The nanobody covers a largely helical face of the FAD assembly factor SdhE, where charged and polar side chains lie among hydrophobic ones and short loops border the helices.

Target sequence: MTEPAETRLKRLRMRSMRRGIKEMDILLMRFSEARLATLTPAELDLYEVLLEENDQDLYQWVTGQTDPPEHLAPLIAQVRAVSTG

Starting nanobody: QVQLVESGGGLVQPGGSLRLSCAASGSTFSINNMGWYRQAPGKQRELVAHIILLVILDYADSVKGRFTISRDNAKNTVYLQMNSLKPEDTAVYYCNERTLGPGEDDPGKYEFYDSWGQGTQVTVSS

Predicted starting complex, target first:
Amino acid sequence: MTEPAETRLKRLRMRSMRRGIKEMDILLMRFSEARLATLTPAELDLYEVLLEENDQDLYQWVTGQTDPPEHLAPLIAQVRAVSTG
Amino acid sequence: QVQLVESGGGLVQPGGSLRLSCAASGSTFSINNMGWYRQAPGKQRELVAHIILLVILDYADSVKGRFTISRDNAKNTVYLQMNSLKPEDTAVYYCNERTLGPGEDDPGKYEFYDSWGQGTQVTVSS
């Protein structure tokens, strides 16, 4: 069973905007607005993995306090880049 | 441990402008979550402006349209451009850096940790 593409994007936008830390709300909202509609299905799969992570880890990775896991590092770099450049 | 040094305060007439700087040095972590607070005599310290990376998170309602927070990524420096200053802006202005880490009593529960500079006085006199 495959979720329709528009439904998937809507769900992921909601998950991006409803975090437990205000900073993560804003940073993920900006990323989703800038990039989500242009991600491939494989990239969307990886973004869903990223969204399963807790807000404390995401915050530390995006702000550079700690390094992200290797498989998430490219996406974390994109999240950061939307808000630095 | 991060060290924060504010500069750029002073005496200015109403309607004037000042530019505050906060230079950050030393660090146990990245310094990407920073802000400006102020405290007038007899009042509590209040948020003025807050920035994460290059994204402005918030301004106090009383300063919107007059103050601008910004960051120079290359210099680890945050600025507060203050225009159209009013006597009620008179206060000591403090730079803040905020990190997120495990709680002291409950390491599974993360808390924000704040670092502060010594402050710079801004006086707006009529």
């Amino acid at each position: 069973m495959t979720e329709p593409a528009e439904t998937r994007l809507k769900r992921l936008r909601m998950r991006s905007m409803r975090r437990g830390i205000k900073e993560m709300d804003i940073l993920l909202m900006r990323f989703s607005e800038a990039r989500l509609a242009t991600l491939t299905p494989a990239e969307l799969d990886l973004y869903e993995v990223l969204l399963e992570e807790n807000d404390q880890d995401l915050y530390q990775w995006v702000t550079g306090q700690t390094d992200p896991p290797e498989h998430l590092a490219p996406l974390i770099a994109q999240v950061r880049a939307v808000s630095t450049g | 441990q991060v060290q924060l040094v504010e500069s750029g305060g002073g005496l200015v007439q109403p309607g004037g402008s000042l530019r505050l700087s906060c230079a950050a040095s030393g660090s146990t972590f990245s310094i990407n979550n920073m802000g400006w607070y102020r405290q007038a005599p007899g009042k509590q310290r209040e948020l003025v402006a807050h920035i994460i990376l290059l994204v402005i998170l918030d301004y106090a309602d009383s300063v919107k349209g007059r103050f601008t927070i910004s960051r120079d990524n290359a210099k680890n420096t945050v600025y507060l451009q203050m225009n159209s200053l009013k006597p009620e802006d008179t206060a000591v202005y403090y730079c803040n850096e905020r990190t997120l880490g495990p709680g002291e009593d409950d390491p599974g529960k993360y808390e924000f940790y704040d670092s502060w500079g010594q402050g710079t006085q801004v006086t707006v006199s009529s």

The site has three parts: the target's Arg19 to Arg30, Gln56 to Gln65, and Arg80 to Thr84. Numbering is sequential along each chain and follows no antibody scheme. All structures and effects here are computed by a predictive model, and none is measured. Each mutant is made from, and compared with, the best design so far, called the current lead.

## Mutant 1: three loop positions

Leu53Gly, Thr99Lys and Phe112Trp come together. Leu53 rests against the target's Arg80, Ser83 and Thr84, Thr99 against its Gln65, and Phe112 against its Ile21 and Tyr59.

The trio is expected to leave binding about as is, and the lead stays. Gly53 only grazes the target's Ser83, Lys99 still meets Gln65, and Trp112 adds Glu23. Elsewhere CDR1 gains packing, while hydrogen bonds from the binder's Asn32, Asn33 and Arg98 disappear. Gains and losses may cancel.

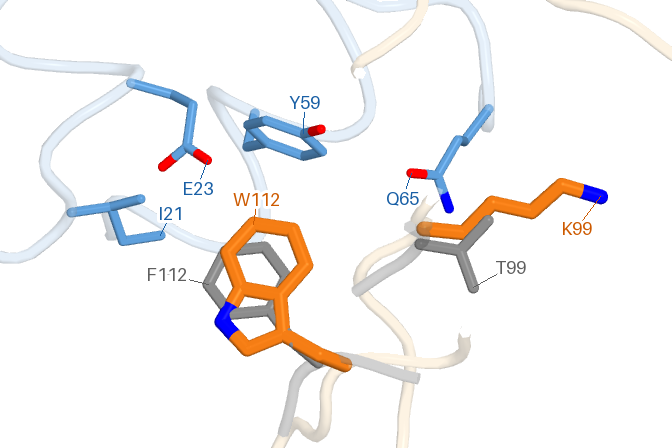
Phe112Trp and Thr99Lys, with old side chains gray, new ones orange, and the target's Ile21, Glu23, Tyr59 and Gln65 blue. The close-ups each come from a single predicted structure, whose polar contacts are dashed; some don't hold up in repeat predictions, and the text doesn't count them.

## Mutant 2: polar side chains

Ile52Thr changes a CDR2 residue lying against the target's Glu23, Leu27 and Thr63. In CDR3, Leu100Asp and Tyr110Asn replace neighbors of its Gln56, with Leu100 also touching Tyr59.

My read of the prediction is a large loss in affinity. The model cannot place this mutant reliably. Smaller, polar side chains probably remove hydrophobic packing, but no single mutation can be blamed.

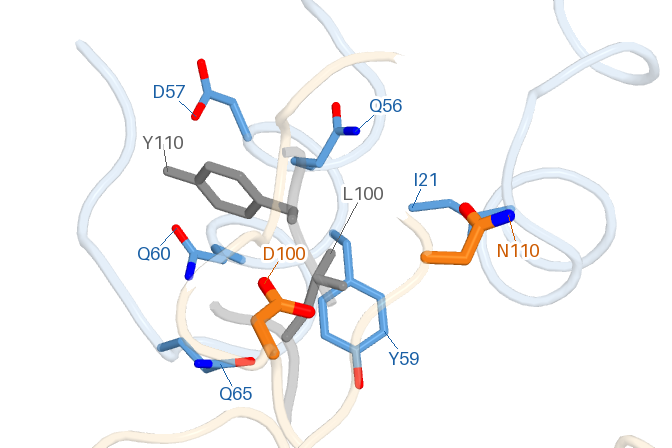
Leu100Asp and Tyr110Asn laid onto the earlier pose, near the target's Gln56, Tyr59 and Gln60.

## Mutant 3: the periphery

Ser30Ala alters a CDR1 residue that brushes the target's Thr63 and Gly64. Thr99Ser shortens the neighbor of its Gln65, and Glu104Arg reverses a CDR3 charge with no steady partner.

The forecast on the target is a probable improvement, and all three mutations enter the lead. Ala30 settles against the target's Gly64 and Tyr110 reaches its Gln60, while Ser99 loosens and Arg104 has no stable contact. These small changes do not clearly explain the gain.

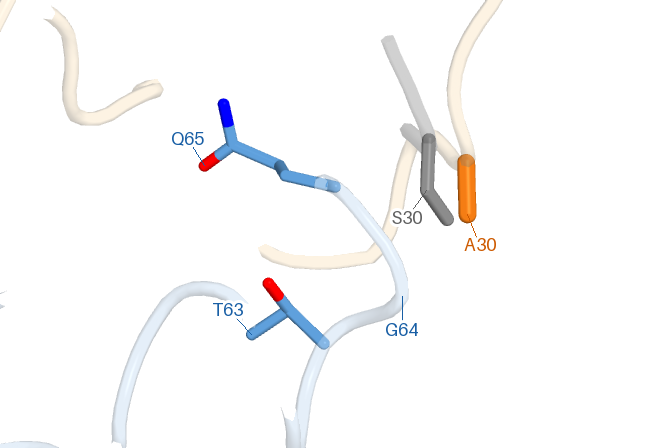
Ser30Ala beside the target's Thr63, Gly64 and Gln65.

## Mutant 4: leucine at 98

Arg98Leu changes a CDR3 residue whose backbone hydrogen-bonds to the target's Tyr59.

Benchmarked against the current lead, it ranks lower for predicted binding. Leu98 only skims the target's Glu23 and Tyr59, and the bond is gone. Leucine has the same backbone groups, so the arginine side chain may help position the loop.

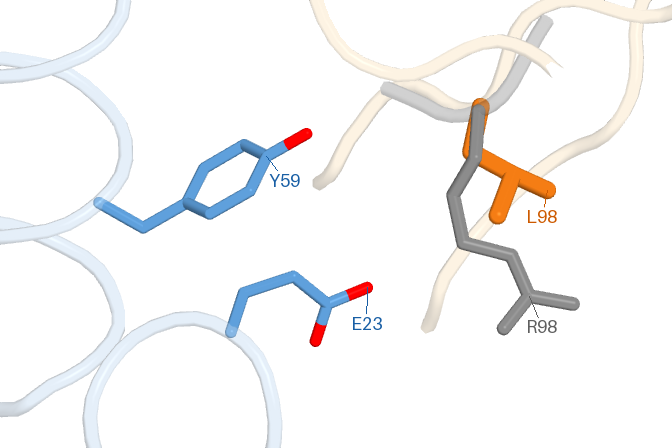
Arg98Leu with the target's Glu23 and Tyr59.

## Mutant 5: tyrosine at 98

Arg98Tyr puts a ring at the same position, where the backbone bonds to the target's Tyr59.

Per the model, it probably impairs recognition severely, and no dependable complex emerges. Both replacements remove a flexible, positive side chain near the target's acidic Glu23, which suggests that the charge matters. A rigid ring may also fit poorly.

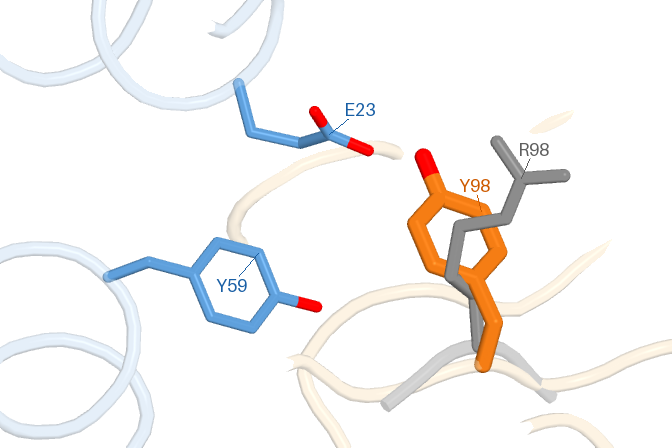
Arg98Tyr laid onto the earlier pose, with the target's Glu23 and Tyr59.

## Mutant 6: a charge in CDR2

Leu57Arg replaces a side chain nestled against the target's Glu23 and Ile26.

It is expected to weaken binding greatly, and its placement is uncertain. Arginine might seem to suit Glu23, but the target's Lys22 is also close, and Ile26 offers a hydrophobic surface. This spot probably prefers an uncharged partner.

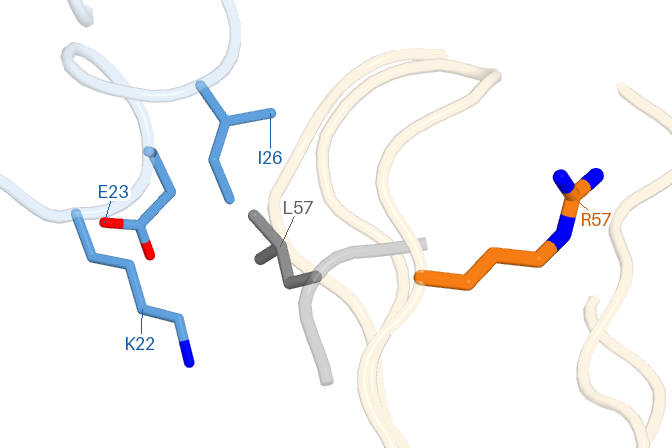
Leu57Arg laid onto the earlier pose, by the target's Lys22, Glu23 and Ile26.

## Mutant 7: a ring in CDR1

Asn32Tyr removes an amide that hydrogen-bonds to the backbone of the target's Thr63.

Here I read the prediction as a probable loss in affinity. Tyr32 leans on that threonine without bonding to it, and packing apparently does not repay the lost bond.

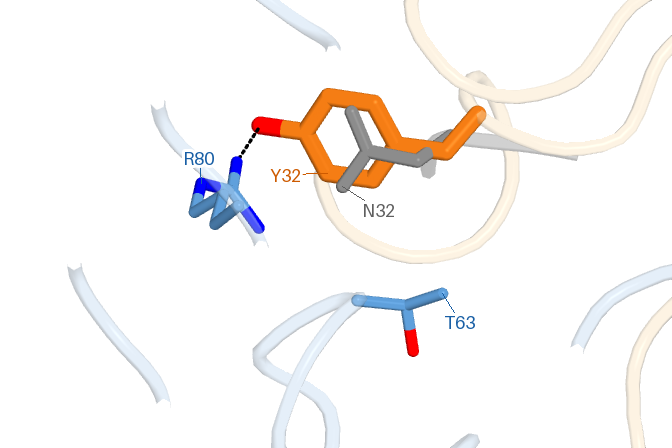
Asn32Tyr near the target's Thr63 and Arg80.

## Mutant 8: CDR2 and CDR3 together

Asp58Asn neutralizes the binder's half of a salt bridge with the target's Lys22. Leu100Trp and Tyr110Leu alter residues that both contact its Gln56 and Gln60.

The computed verdict on the target is a severe impairment, with no trustworthy binding geometry. The missing charge, crowding by tryptophan and the lost tyrosine ring are all plausible causes.

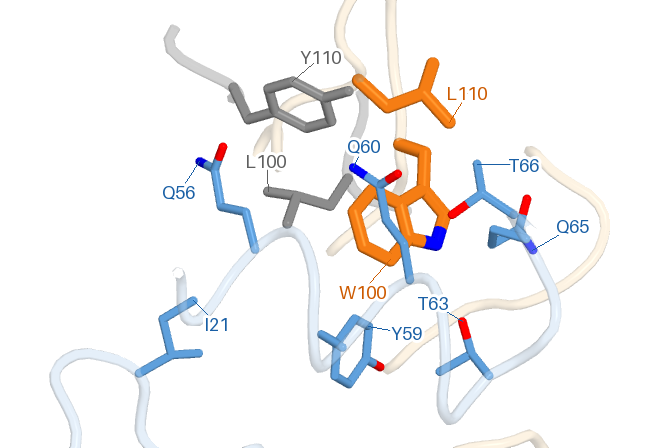
Leu100Trp and Tyr110Leu among the target's Gln56, Tyr59, Gln60 and Gln65.

## Mutant 9: two rings and a proline

Ile56Pro changes a CDR2 residue with no regular target contact. Leu57Tyr replaces the neighbor of the target's Glu23 and Ile26, and Leu100Phe that of its Gln56 and Tyr59.

Against the current lead, this mutant ranks higher for predicted binding, and all three mutations are kept. Tyr57 spreads over the target's Lys22, Glu23 and Ile26 and hydrogen-bonds to Glu23. Phe100 extends its packing to the target's Ile21 and Gln60, while Pro56 stays clear. The binder's Arg98 also gains a salt bridge with Glu23. The broader rings probably cover this surface better, though the credit belongs to the set.

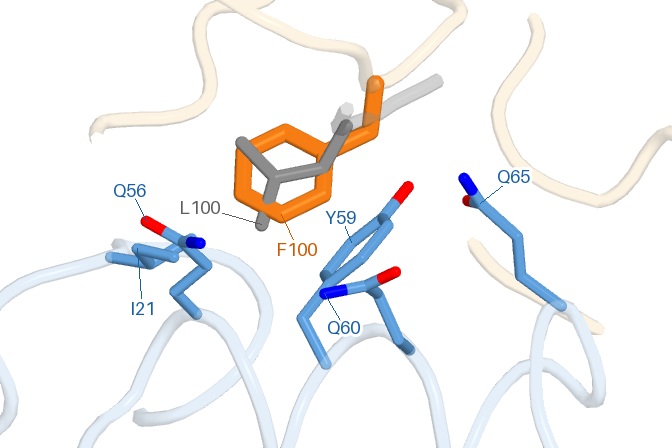
Leu100Phe with the target's Ile21, Gln56, Tyr59, Gln60 and Gln65.

## Mutant 10: positions 52, 108 and 112

Ile52Lys puts a charge where isoleucine meets the target's Glu23, Leu27 and Tyr59. Gly108Leu enlarges a residue whose backbone bonds to its Gln56, and Phe112Val removes the ring against its Ile21 and Tyr59.

The model suggests sharply impaired recognition and offers no credible pose. Burying lysine beside the target's Leu27 may be costly, and valine may leave a gap, but the effects cannot be separated.

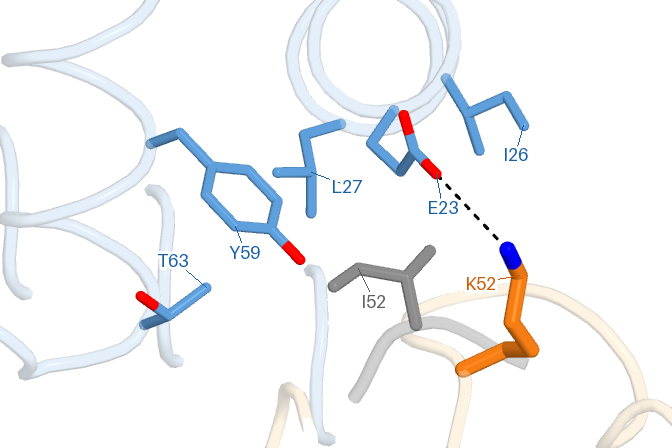
Ile52Lys among the target's Glu23, Ile26, Leu27 and Tyr59.

## Mutant 11: three reversions

Tyr57Leu, Phe100Leu and Arg104Glu restore starting residues. Tyr57 bonds to the target's Glu23, Phe100 spans its Ile21, Gln56, Tyr59 and Gln60, and Arg104 has no lasting contact.

The reversions are expected to weaken binding. Leu57 keeps the packing but cannot make the hydrogen bond, Leu100 no longer reaches the target's Ile21, and Glu104 remains unengaged. Pro56 is still present, so it seems insufficient on its own to sustain the lead's advantage.

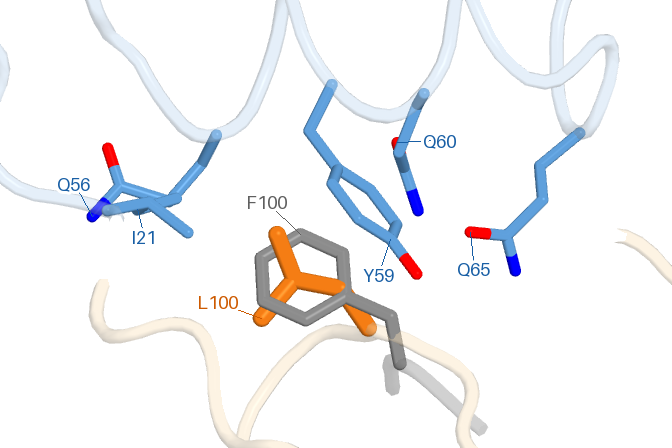
Phe100Leu beside the target's Ile21, Gln56, Tyr59 and Gln60.

## Mutant 12: larger side chains

Ala30Ser changes a residue now without a steady partner. Leu53Trp enlarges the contact with the target's Leu27, Arg80, Ser83 and Thr84, and Phe112Tyr adds a hydroxyl near its Ile21 and Tyr59.

My reading is a large predicted drop in affinity. Ser30 stays free, Trp53 trades the target's Leu27 for Val62 and Thr63, and Tyr112 turns to bond with Glu23, abandoning its old neighbors. The binder's Asn32, Asn33 and Leu54 lose hydrogen bonds, so the new contacts probably come at the expense of the surrounding fit.

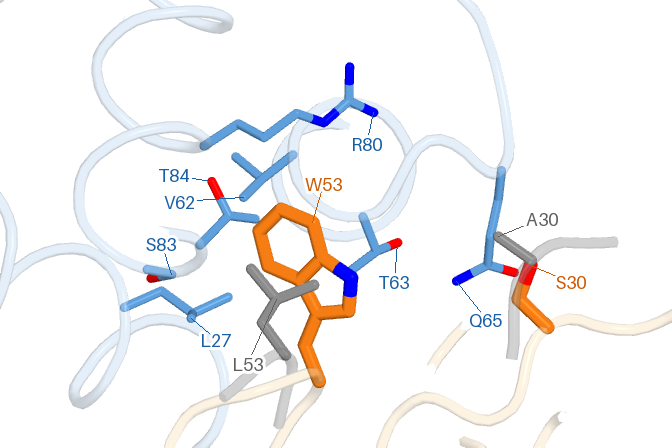
Leu53Trp and Ala30Ser with the target's Leu27, Val62, Thr63, Arg80, Ser83 and Thr84.

## Mutant 13: all three CDRs

Asn33Tyr replaces an amide bonded to the target's Glu23 and Tyr59. Ile52Asn and Phe112Met change side chains that also touch that tyrosine.

On the target, the prediction is a major impairment, and the model finds no convincing arrangement. Disturbing a shared patch from several sides probably undoes both hydrogen bonding and hydrophobic fit.

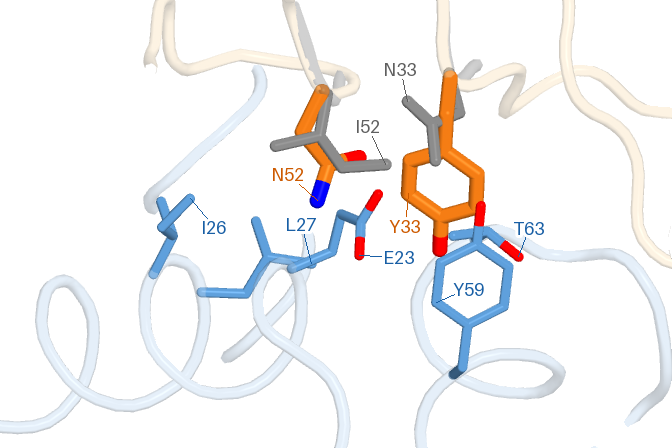
Ile52Asn and Asn33Tyr laid onto the earlier pose, near the target's Glu23, Leu27 and Tyr59.

## Mutant 14: moving the rings

Leu53Phe adds a ring by the target's Leu27, Arg80, Ser83 and Thr84. Tyr57Leu and Phe100Leu remove those by its Glu23 and Tyr59.

Compared with the current lead, predicted binding ranks lower. Phe53 adds the target's Val62 and Thr63, but Glu23 loses its bonds to the binder's residues 57 and 98. This echoes mutant 11, pointing to the shared pair of reversions and leaving the effect of Phe53 unresolved.

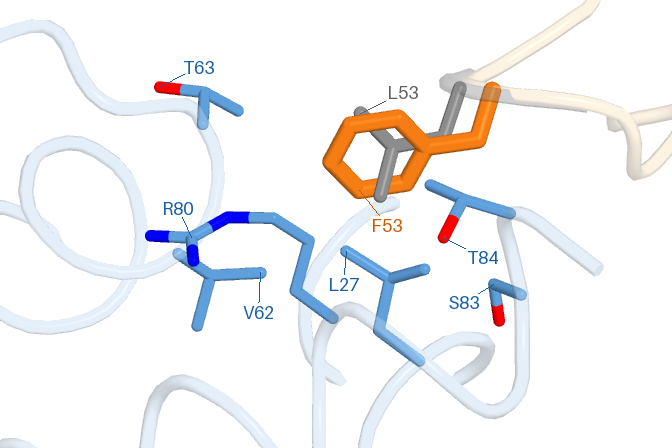
Leu53Phe with the target's Leu27, Val62, Thr63, Arg80, Ser83 and Thr84.

## Mutant 15: residues bonded through the backbone

Leu54Tyr changes a residue whose main chain pairs with that of the target's Ser83. Gly108Val and Tyr110Trp change residues whose backbones bond to its Gln56.

According to the model, recognition probably stays about the same, and the lead is unchanged. The bonds and neighboring packing persist, plausibly because main-chain bonds tolerate different side chains where there is room.

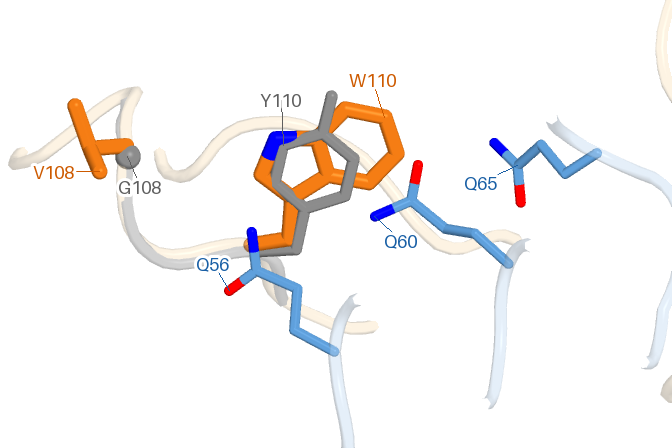
Tyr110Trp and Gly108Val by the target's Gln56, Gln60 and Gln65.

## Mutant 16: proline in CDR3

Gly103Pro replaces a flexible residue that has no consistent target contact.

It is expected to improve binding, and it joins the lead. Pro103 only brushes the target's Gly20 and Ile21, but the backbone of Arg98 now bonds to its Tyr59, and that of Ser99 to its Gln60 and Gln65. Asn32 loses its bond, and Ile52 and Phe100 lose some packing. Proline restricts backbone rotation, so it probably favors a loop shape that suits the site.

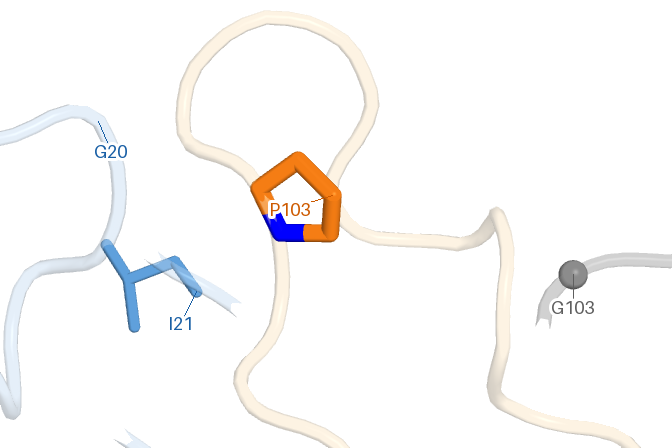
Gly103Pro beside the target's Gly20 and Ile21, with the old binder laid onto the new pose.

## Mutant 17: two hydroxyls in CDR3

Leu54Tyr returns at the target's Ser83 and Thr84, now with Phe100Tyr and Gly101Ser. Phe100 lies against the target's Gln56, to which the Gly101 backbone bonds.

I read this prediction as a steep loss in affinity. The pose shifts, and although Tyr100 touches more of the target, Ser101 lacks the glycine's bond and Arg98 loses its salt bridge and backbone bond. Tyr54 keeps its contacts and was tolerated in mutant 15, so the CDR3 pair is the likelier cause.

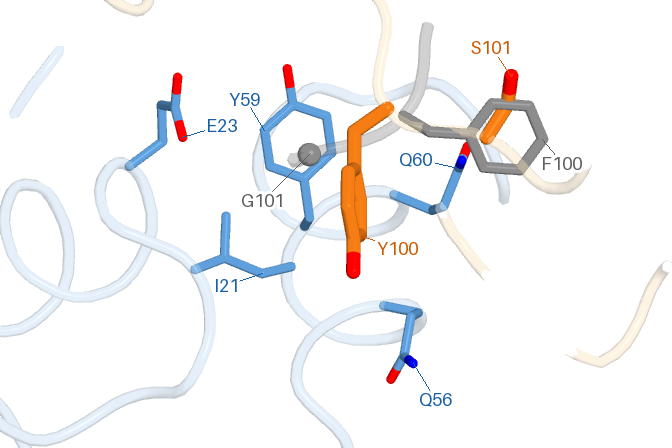
Phe100Tyr and Gly101Ser with the target's Ile21, Glu23, Gln56, Tyr59 and Gln60.

## Mutant 18: valine at 100

Phe100Val swaps the ring against the target's Gln56 for a small, branched side chain.

The modelled result on the target is a probable impairment, so the lead stands. Val100 adds contacts with the target's Tyr59, Gln60 and Gln65, yet the binder's Tyr57, Ser99 and Arg104 all lose interactions. Phenylalanine may matter partly by supporting the loop's shape.

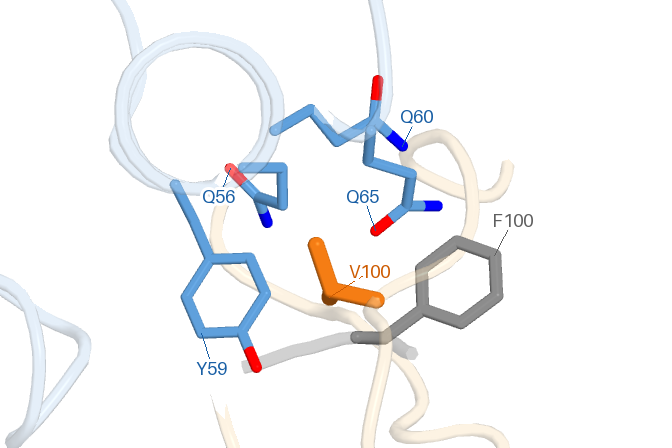
Phe100Val with the target's Gln56, Tyr59, Gln60 and Gln65.

## What the target wants

The best design is mutant 16, with far better predicted binding than the start and a confidently modelled interface. It carries Ser30Ala, Ile56Pro, Leu57Tyr, Thr99Ser, Leu100Phe, Gly103Pro and Glu104Arg.

Final nanobody: QVQLVESGGGLVQPGGSLRLSCAASGSTFAINNMGWYRQAPGKQRELVAHIILLVPYDYADSVKGRFTISRDNAKNTVYLQMNSLKPEDTAVYYCNERSFGPPRDDPGKYEFYDSWGQGTQVTVSS

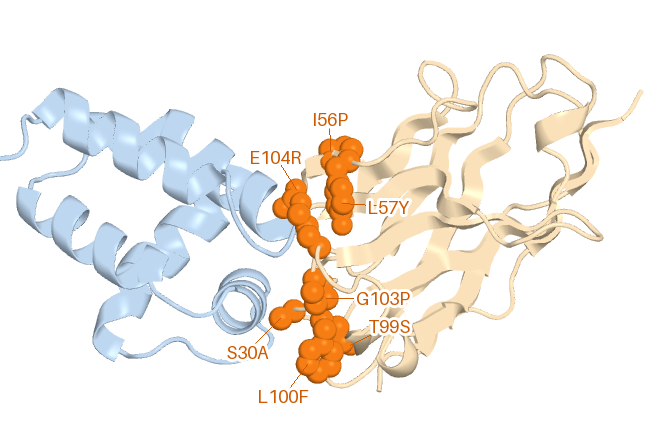
The final complex, with the target pale blue, the binder pale orange, and side chains that differ from the start as orange spheres.

The predictions favor surrounding the target's Glu23 with complementary partners: the amide of Asn33, the hydroxyl of Tyr57 and the positive charge of Arg98. Nearby, the binder's Asp58 pairs with the target's Lys22. Arg104, at first unengaged, now pairs with the target's Asp25 and bonds to its Arg19 and Gly20 backbone.

In CDR2, the favored design keeps aliphatic Ile52 and Leu53 against the target's Leu27, and a main-chain bond from position 54 to its Ser83. In CDR3, the predictions favor phenylalanine at 100 and proline at 103, with the backbone from 98 to 101 bonding to the target's Gln56, Tyr59, Gln60 and Gln65. Positions 54, 108 and 110 appear to accept some extra bulk.

Single mutations argue against leucine or tyrosine at 98, arginine at 57, tyrosine at 32 and valine at 100. Polar residues at 52 and changes to Gly101 also look risky, though they appear only in combinations. Above all, the predictions disfavor gaining local contacts at the cost of the bonds around the target's Glu23 and Tyr59.